The target is a heme-binding protein from Pseudomonadota.

Target sequence: MMTLTLEQARRAVDCALELADTRYTQRPLSAAVCDAHGELLSFARMDNAKLLTIELTQRKARTSSRLGCTTQAFLQRLQKESLDISYFADPRFTALPGGVPILHNGKCLGAVAVGGLSAQEDHDAAMAVAECLLKEIAE

Starting antibody Fv, numbered sequentially along each chain: VH: QVQLVQSGAEVKKPGSSVKVSCKASGGNFLYALFSWVRQAPGQGLEWMGGIFPVDGVTNYAQKFQGRVTITADESSAYMELSSLRSEDTAVYYCATFKYRVDNTADNYWGQGTLVTVSS VL: DIQMTQSPSTLSASVGDRVTITCRASQNIDDYLAWYQQKPGKAPNLLIYKASNLQTGVPSRFSGSGSGTEFTLTISSLQPDDLATYYCQQLLFIPTFGQGTKVEVK

Structure prediction before any mutation:
């Protein structure tokens, strides 16, 4: 049975922190990784990251894992179908971009999320972190 | 090695549609952005739209809204352009972007597909 | 959409010359700018990403600079292999290209 380990989740958070330094210098972020159930495995926030991102980043990871899609895709779906997020019956969901699922062999192993940048930047960063984590799984 | 291989050249009449395919190999493209970029004879590059295979989310350039449809699976992307006009005669490229944590990017292009629209 | 304006449209230079190409964005794009080289009959190749980062395998005579709305691609000593058309592209929003700069032999 393949599941994300704590070791893998911690490395994914480290990838996000490295990416912040190499790509988004001077802009603090938060990073979260959750398991296939949407429950937190690892979280870090950079110094001076907005406190709002503590909860929001974790919600992005939870939402992405539970739905098996990016939170960007979820936002587009809500808008296109004129749905209210409350219809999904999870008060800890968010549609803010920045959550990305970890898909391996057609199964969702969990999700990673980034918060604290712009919406598009959070999404792009989380996509890079997801690829970083997938590389660790393949090794 | 990563390779993007596109479908062959097409000759079309005005008003019809064309669908161009792009198959990627030599890596994992689930989290990559697939883009379609065209170039009319003697002209510059024009981004048409893109898709992320991981969830099928698309974005289209305003000029092509309503005429272009991009789809993908894990290793292939498809672009369909409808209501063709003679000014749509161009080479159509697919391209992918991979993001790396070390601040490097992988960028790969297909060989291009000539679409000729003539009456 | 963000408009990208390159200058010059055509540039004549001799082998060994320093070549400078500029790109102006219609609004602030921070450093979300890429430079591409395209030779006739070929697909474009990425030279520079994030305004100033040299892509792997690209010769060190190429460099990029700028942020915000003004960006520069520099070739420190033009080589015969560098005769091509160059494009900038912003990647902050719906990606748009500049119109291109053709570098020709003087």
């Amino acid at each position: 049975m393949m599941t994300l380990t704590l070791e893998q989740a911690r490395r994914a958070v480290d990838c996000a922190l490295e990416l912040a330094d190499t790509r988004y210098t001077q802009r603090p972020l938060s990073a979260a990784v959750c398991d296939a159930h949407g429950e937190l495995l690892s979280f870090a926030r950079m110094d001076n990251a907005k406190l709002l991102t503590i909860e929001l980043t974790q919600r992005k990871a939870r939402t992405s894992s539970r739905l098996g899609c990016t939170t960007q895709a979820f936002l587009q779906r809500l808008q296109k179908e004129s749905l209210d997020i409350s219809y999904f019956a999870d008060p800890r969901f968010t549609a803010l971009p920045g959550g990305v699922p970890i898909l391996h062999n057609g199964k969702c192993l969990g999700a990673v999320a980034v918060g604290g940048l712009s919406a598009q930047e959070d999404h792009d960063a989380a996509m890079a972190v997801a690829e970083c984590l997938l590389k660790e799984i393949a090794e | 090695q990563v390779q993007l291989v596109q479908s062959g050249a097409e000759v079309k009449k005005p008003g019809s549609s064309v669908k161009v395919s792009c198959k990627a190999s030599g890596g994992n493209f689930l989290y990559a952005l697939f883009s379609w970029v065209r170039q009319a004879p003697g002209q510059g590059l024009e981004w048409m739209g893109g898709i992320f295979p991981v969830d099928g989310v698309t974005n289209y350039a305003q000029k092509f809204q309503g005429r272009v449809t991009i789809t993908a699976d894990e290793s292939s992307a498809y672009m369909e352009l409808s209501s063709l006009r003679s000014e749509d005669t161009a080479v159509y490229y697919c391209a992918t972007f991979k993001y790396r944590v070390d601040n490097t990017a992988d960028n790969y292009w297909g060989q291009g597909t000539l679409v000729t629209v003539s009456s | 959409d963000i408009q990208m304006t390159q200058s010059p449209s055509t540039l004549s230079a001799s082998v060994g010359d320093r070549v400078t190409i500029t790109c102006r964005a219609s609004q602030n794009i921070d450093d979300y700018l890429a430079w591409y080289q395209q030779k006739p009959g070929k697909a474009p190749n990425l030279l520079i990403y994030k305004a100033s980062n040299l892509q792997t395998g690209v010769p060190s005579r190429f460099s990029g600079s700028g942020s915000g709305t003004e960006f520069t691609l520099t070739i420190s000593s033009l080589q015969p292999d560098d005769l091509a058309t160059y494009y900038c592209q912003q990647l902050l929003f719906i990606p748009t290209f500049g119109q291109g700069t053709k570098v020709e032999v003087k």

None of these binders has been made or tested, so every structure and binding effect is a prediction.

## Design 1

Three heavy-chain residues change: Leu30 to Ile, Phe52 to His and Asp55 to Val. Leu30 grazes target Leu103, Phe52 rests against Met127, and Asp55 hydrogen-bonds to Thr70 beside Ala73. The design is predicted to bind much more weakly, with no reliable pose. Valine cannot make aspartate's side-chain hydrogen bond, but any of the edits could be responsible.

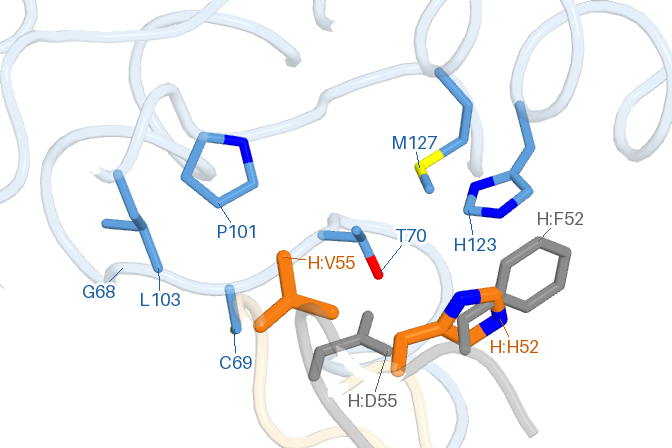
Heavy Asp55 to Val and Phe52 to His near target Thr70 and Met127, with old side chains gray, new ones orange and target residues blue. The close-ups each come from a single predicted structure, whose polar contacts are dashed; the discussion ignores those that don't recur across predictions.

## Design 2

Heavy Asn28 goes to Asp, heavy Val54 to Lys and light Tyr32 to Thr. Asn28 brushes target Leu134, Val54 lies against Leu103 and Met127, and Tyr32 hydrogen-bonds to Glu121. Predicted binding is far weaker, and the placement is uncertain. Lysine may be ill suited to those nonpolar neighbors, or threonine too short to reach Glu121.

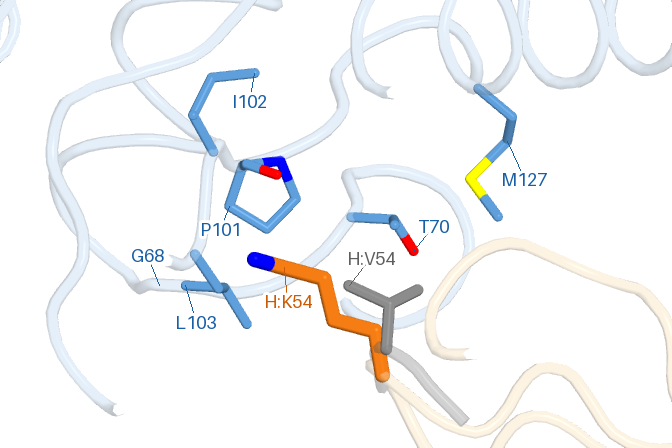
Heavy Val54 to Lys, laid onto the parent pose near target Leu103 and Met127.

## Design 3

The only edit is heavy Asp55 to Thr, at the CDR-H2 contact with target Thr70 and Ala73. This variant is predicted to bind much more weakly and finds no dependable pose. Threonine can hydrogen-bond, so the site probably needs aspartate's charge or geometry as well.

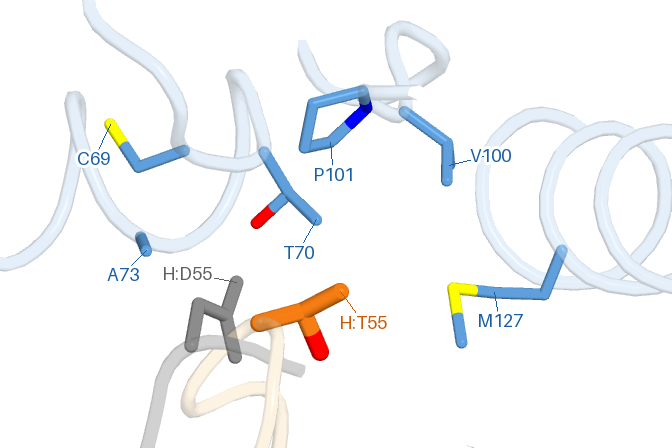
Heavy Asp55 to Thr beside target Thr70 and Ala73.

## Design 4

Heavy Val101 changes to Pro in CDR-H3. Valine nestles among target Cys15, Glu18, Leu19 and Cys132, and its backbone hydrogen-bonds to Thr22. The result is predicted to bind more weakly. Proline keeps only the cysteine contacts, perhaps because its rigid ring and missing amide hydrogen stop the loop from settling against these helices.

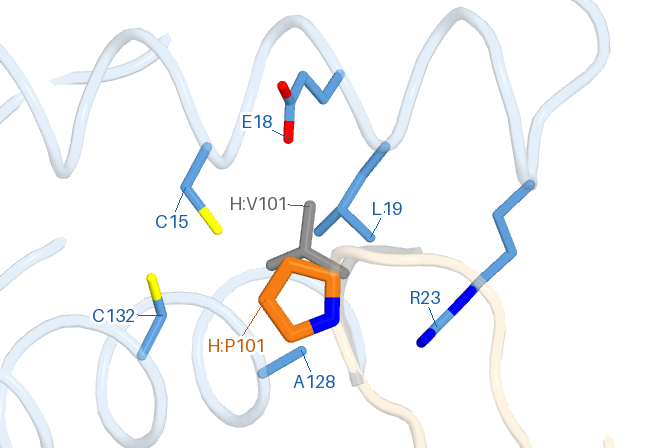
Heavy Val101 to Pro among target Cys15, Leu19 and Cys132.

## Design 5

Heavy Asp55 to Asn is paired with heavy Arg100 to Asp. Asp55 bonds to target Thr70, while Arg100 only skims Leu19. The pair is predicted to bind far more weakly, without a trustworthy pose. Asparagine keeps aspartate's shape but drops its charge, which fits a need for the carboxylate, although the charge reversal at heavy position 100 could also be the cause.

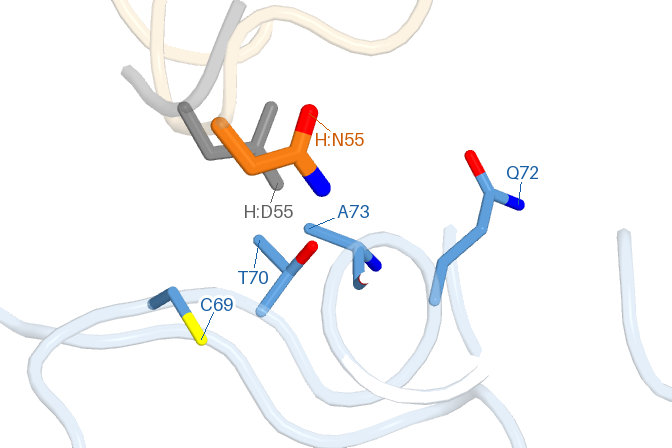
Heavy Asp55 to Asn, overlaid on the parent pose near target Thr70 and Ala73.

## Design 6

The edits are heavy Tyr31 to Phe, heavy Asp102 to Ser and light Tyr32 to Phe. Tyr31 sits among target Val100, Met127, Ala130, Glu131 and Leu134, hydrogen-bonding to the strand backbone at Pro101 and Leu103. Asp102 lightly touches Glu18 and Thr22, and Tyr32 bonds to Glu121. Much weaker binding is predicted, and no pose is convincing. Both tyrosines lose their hydroxyls, a plausible cost that cannot be separated from the serine edit.

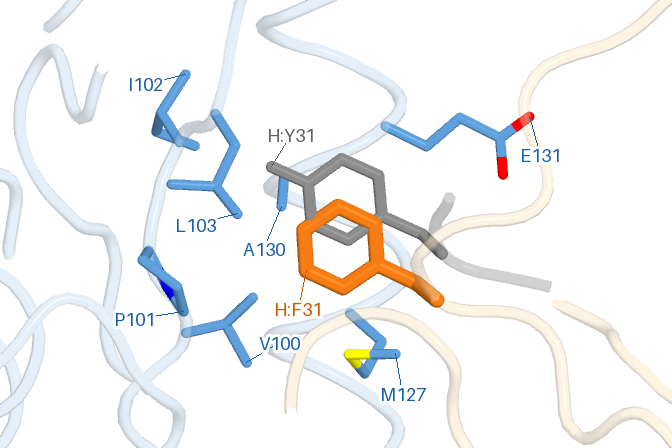
Heavy Tyr31 to Phe, placed on the parent pose near target Pro101, Leu103 and Met127.

## Design 7

Heavy Phe52, which leans on target Met127, changes to Tyr. The design is predicted to bind more tightly and becomes the parent sequence. Tyrosine keeps Met127, adds contact with His123 and hydrogen-bonds to Asp124, while heavy Val54 lets go of Leu103. A ring with a polar tip seems to suit this helix, where nonpolar and charged side chains lie together.

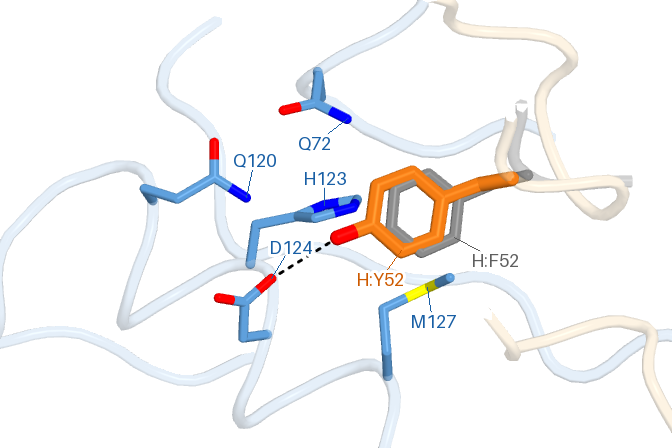
Heavy Phe52 to Tyr beside target His123, Asp124 and Met127.

## Design 8

Heavy Tyr31 goes to Trp, heavy Val101 to Ile and light Leu92 to Asp. Tyr31 bridges the target's Pro101 strand and Met127 helix, Val101 contacts Cys15, Leu19, Ala128 and Cys132, and Leu92 grazes Gln120. Together the edits are predicted to weaken binding greatly, leaving the pose unresolved. The larger heavy-chain residues may crowd their sites, though no edit is isolated.

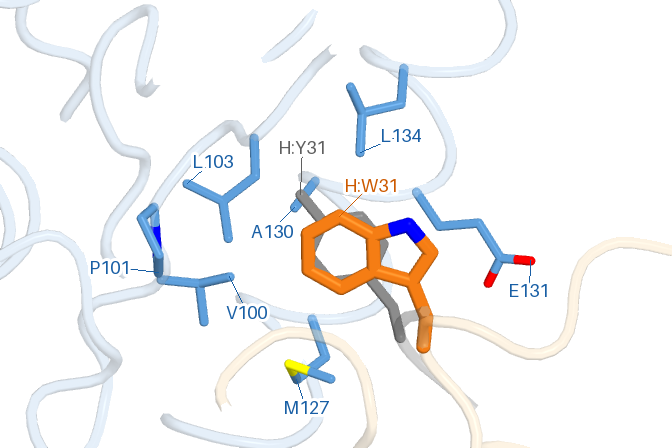
Heavy Tyr31 to Trp near target Val100, Leu103 and Met127.

## Design 9

Heavy Tyr99 changes to Arg. The tyrosine lies against target Arg23 and makes a backbone hydrogen bond to it. The variant is predicted to bind much more weakly. Arginine leaves Arg23 and forms a salt bridge with Asp124, which loses its bond to heavy Tyr52. The new charge pair apparently cannot replace an aromatic ring against Arg23.

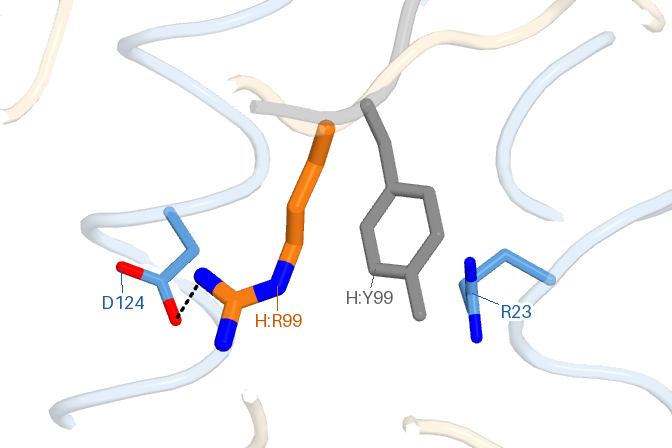
Heavy Tyr99 to Arg with target Arg23 and Asp124.

## Design 10

Heavy Arg100 goes to Trp. In the parent sequence its backbone bonds to target Arg23, and its charge sits near the similarly charged Lys135. Binding is predicted to be far weaker. Tryptophan rests on Lys135, the Arg23 bond disappears and the pose shifts, taking heavy Asp55 and Val57 off Ala73. The bulky ring probably disturbs the fit more than removing the repulsion helps.

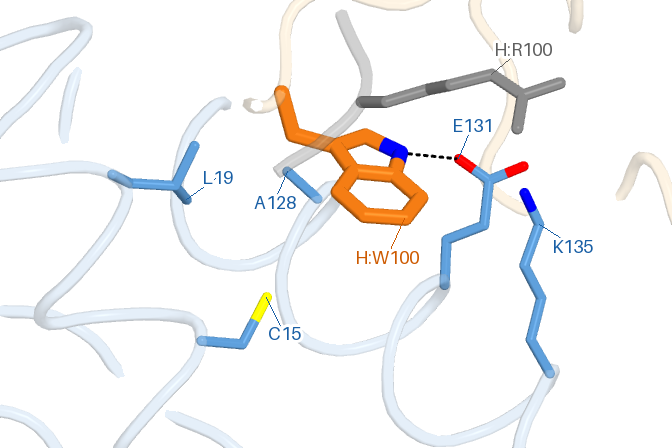
Heavy Arg100 to Trp near target Leu19, Glu131 and Lys135.

## Design 11

Light Leu91, a CDR-L3 residue with no lasting target contact, changes to Gln. This design is predicted to bind more tightly and is the new parent sequence. Glutamine makes no stable contact either. Heavy Asn103 gains a hydrogen bond to Arg23, while heavy Tyr52 loses His123 and Asp124. The contacts do not clearly explain the gain, which may come from how the loops sit together.

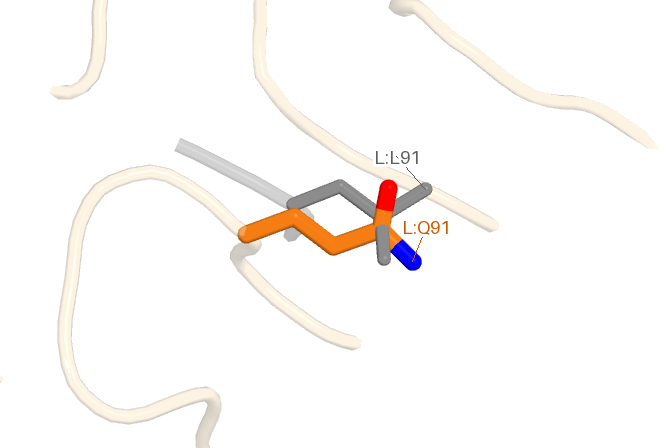
Light Leu91 to Gln, with no target residue close enough to draw.

## Design 12

Heavy Tyr99, resting against target Arg23, goes to Gln. The prediction is for much weaker binding. Glutamine hydrogen-bonds to Arg23, Tyr24 and the Asp124 backbone, but heavy Val101 loses Ala128 and Cys132, and light Lys50 loses its bond to Arg23. As with arginine, new polar contacts do not compensate, suggesting that the ring helps seat CDR-H3.

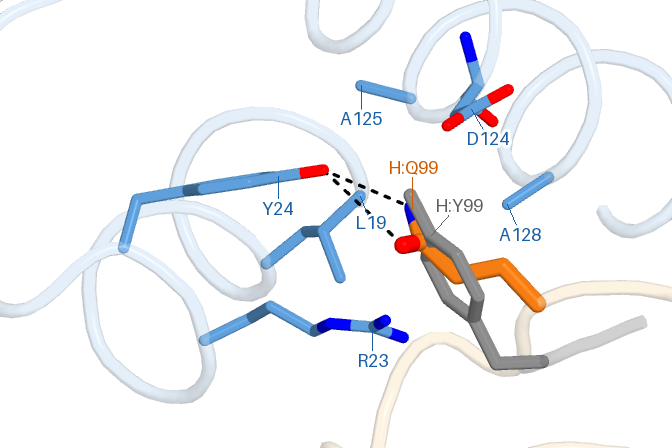
Heavy Tyr99 to Gln among target Arg23, Tyr24 and Asp124.

## Design 13

Heavy Tyr31 to Gly joins heavy Lys98 to Trp and light Tyr32 to Phe. Tyr31 fills the site between target Val100 and Met127, Lys98 forms a salt bridge with Glu131, and Tyr32 bonds to Glu121. The combination is predicted to bind far more weakly and has no credible pose. Each edit removes a group used at the interface, so the cost may be shared.

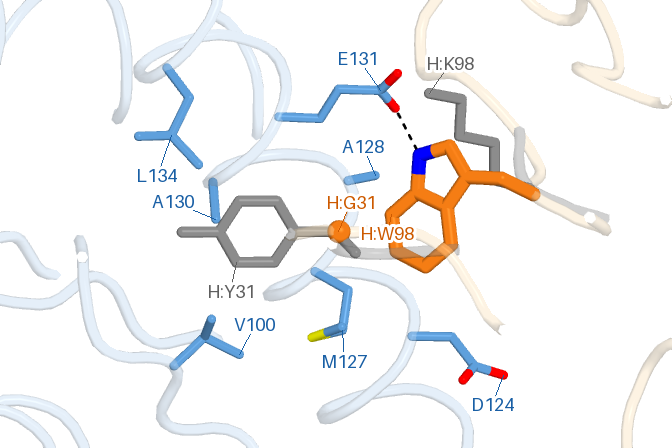
Heavy Tyr31 to Gly and Lys98 to Trp near target Met127, Glu131 and Leu134.

## Design 14

Heavy Asn28 goes to Thr, heavy Val57 to Ala and light Leu92 to Thr. Asn28 brushes target Glu131 and Leu134, Val57 contacts Ala73 and Gln76, and Leu92 skims Gln120. Tighter binding is predicted, and all three edits enter the parent sequence. Thr28 hydrogen-bonds to Glu131, Ala57 keeps Ala73, and light Thr92 stays peripheral. Heavy Asn59 now bonds to Gln76 and Asp55 to the Thr70 backbone, although Val101 loses its Thr22 bond. The smaller alanine may let CDR-H2 settle closer, but the credit belongs to the set.

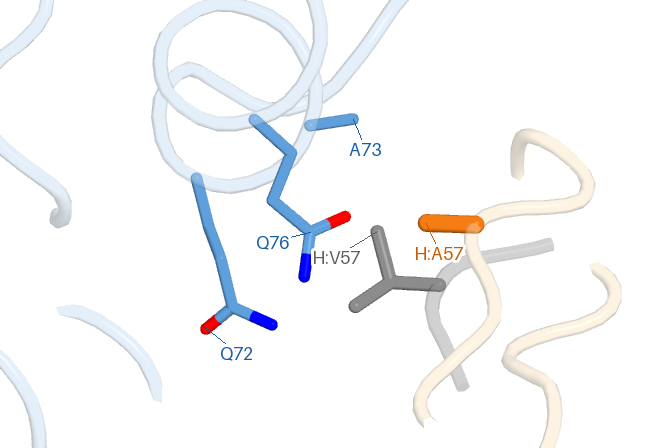
Heavy Val57 to Ala beside target Ala73 and Gln76.

## Design 15

The heavy chain takes Tyr31 to Thr, Tyr99 to Gln and Val101 to Tyr. Tyr31 spans target Val100 and Met127, Tyr99 touches Arg23 and Asp124, and Val101 sits among Cys15, Ala128, Val129 and Cys132. This design is predicted to bind much more weakly, and its pose is uncertain. Gln99 was already costly alone, so little can be inferred about the other edits.

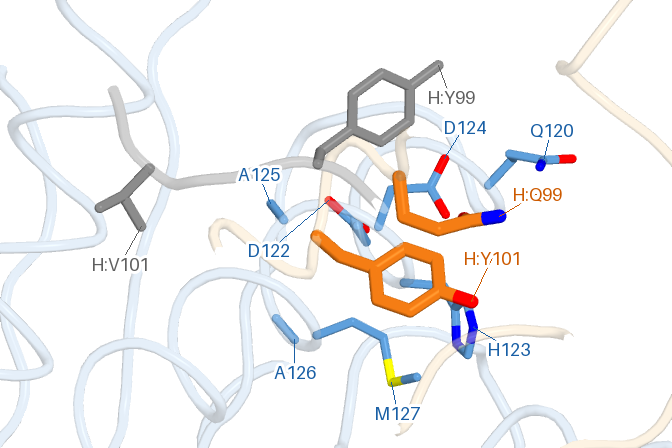
Heavy Val101 to Tyr and Tyr99 to Gln, laid onto the parent pose near target His123, Asp124 and Met127.

## Design 16

Heavy Arg100 changes to Lys and light Phe93 to Trp. Arg100 just reaches target Ala128, while Phe93 contacts Gln72, Ala119, Gln120 and His123, with a backbone bond to Gln120. The pair is predicted to bind more tightly and is kept. Lys100 makes a backbone bond to Arg23, and Trp93 trades Ala119 for Pro97. Heavy Thr58 also gains a backbone bond to Gln76. The broader ring may fill its site better, though neither edit is tried alone.

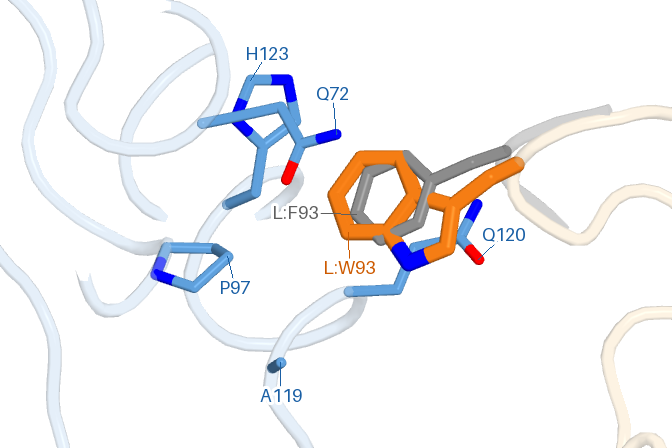
Light Phe93 to Trp among target Gln72, Pro97, Gln120 and His123.

## What the predictions favor

Design 16 is the best overall, with a confidently modelled interface, and is predicted to bind far more tightly than the starting antibody. It carries heavy Thr28, Tyr52, Ala57 and Lys100, and light Gln91, Thr92 and Trp93.

Final sequence: VH: QVQLVQSGAEVKKPGSSVKVSCKASGGTFLYALFSWVRQAPGQGLEWMGGIYPVDGATNYAQKFQGRVTITADESSAYMELSSLRSEDTAVYYCATFKYKVDNTADNYWGQGTLVTVSS VL: DIQMTQSPSTLSASVGDRVTITCRASQNIDDYLAWYQQKPGKAPNLLIYKASNLQTGVPSRFSGSGSGTEFTLTISSLQPDDLATYYCQQQTWIPTFGQGTKVEVK

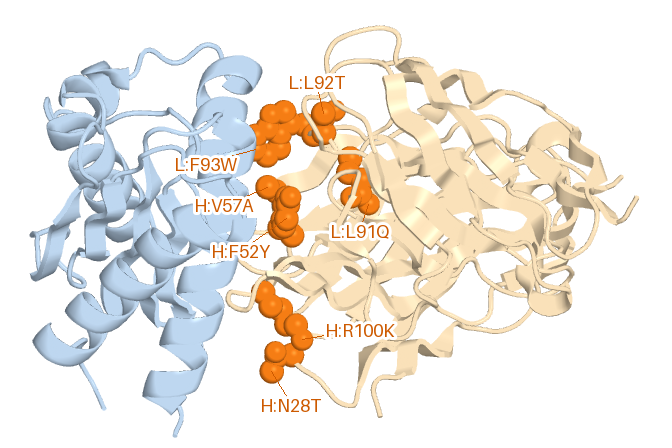
The final complex, with the target pale blue, the binder pale orange and the changed side chains as orange spheres.

Around target Met127 and the neighboring strand, the predictions favor tyrosines at heavy 31 and 52 and a nonpolar Val54. Tyr31 provides both packing and hydrogen bonds, though it is only ever edited alongside other residues. In CDR-H3, they favor aromatic Tyr99 against Arg23 and compact Val101 between Cys15 and Cys132.

The polar contacts pair heavy Asp55 with target Thr70, heavy Lys98 and Thr28 with Glu131, and light Tyr32 with Gln120, Glu121 and Asp124. Small heavy Ala57 beside Ala73 and large light Trp93 beside Pro97 both appear in improved combinations, and light Gln91 seems to help indirectly.

The predictions argue against replacing heavy Asp55, putting Trp at heavy 100 or Pro at heavy 101, and trading the ring of heavy Tyr99 for a polar side chain, even one that adds hydrogen bonds or a salt bridge.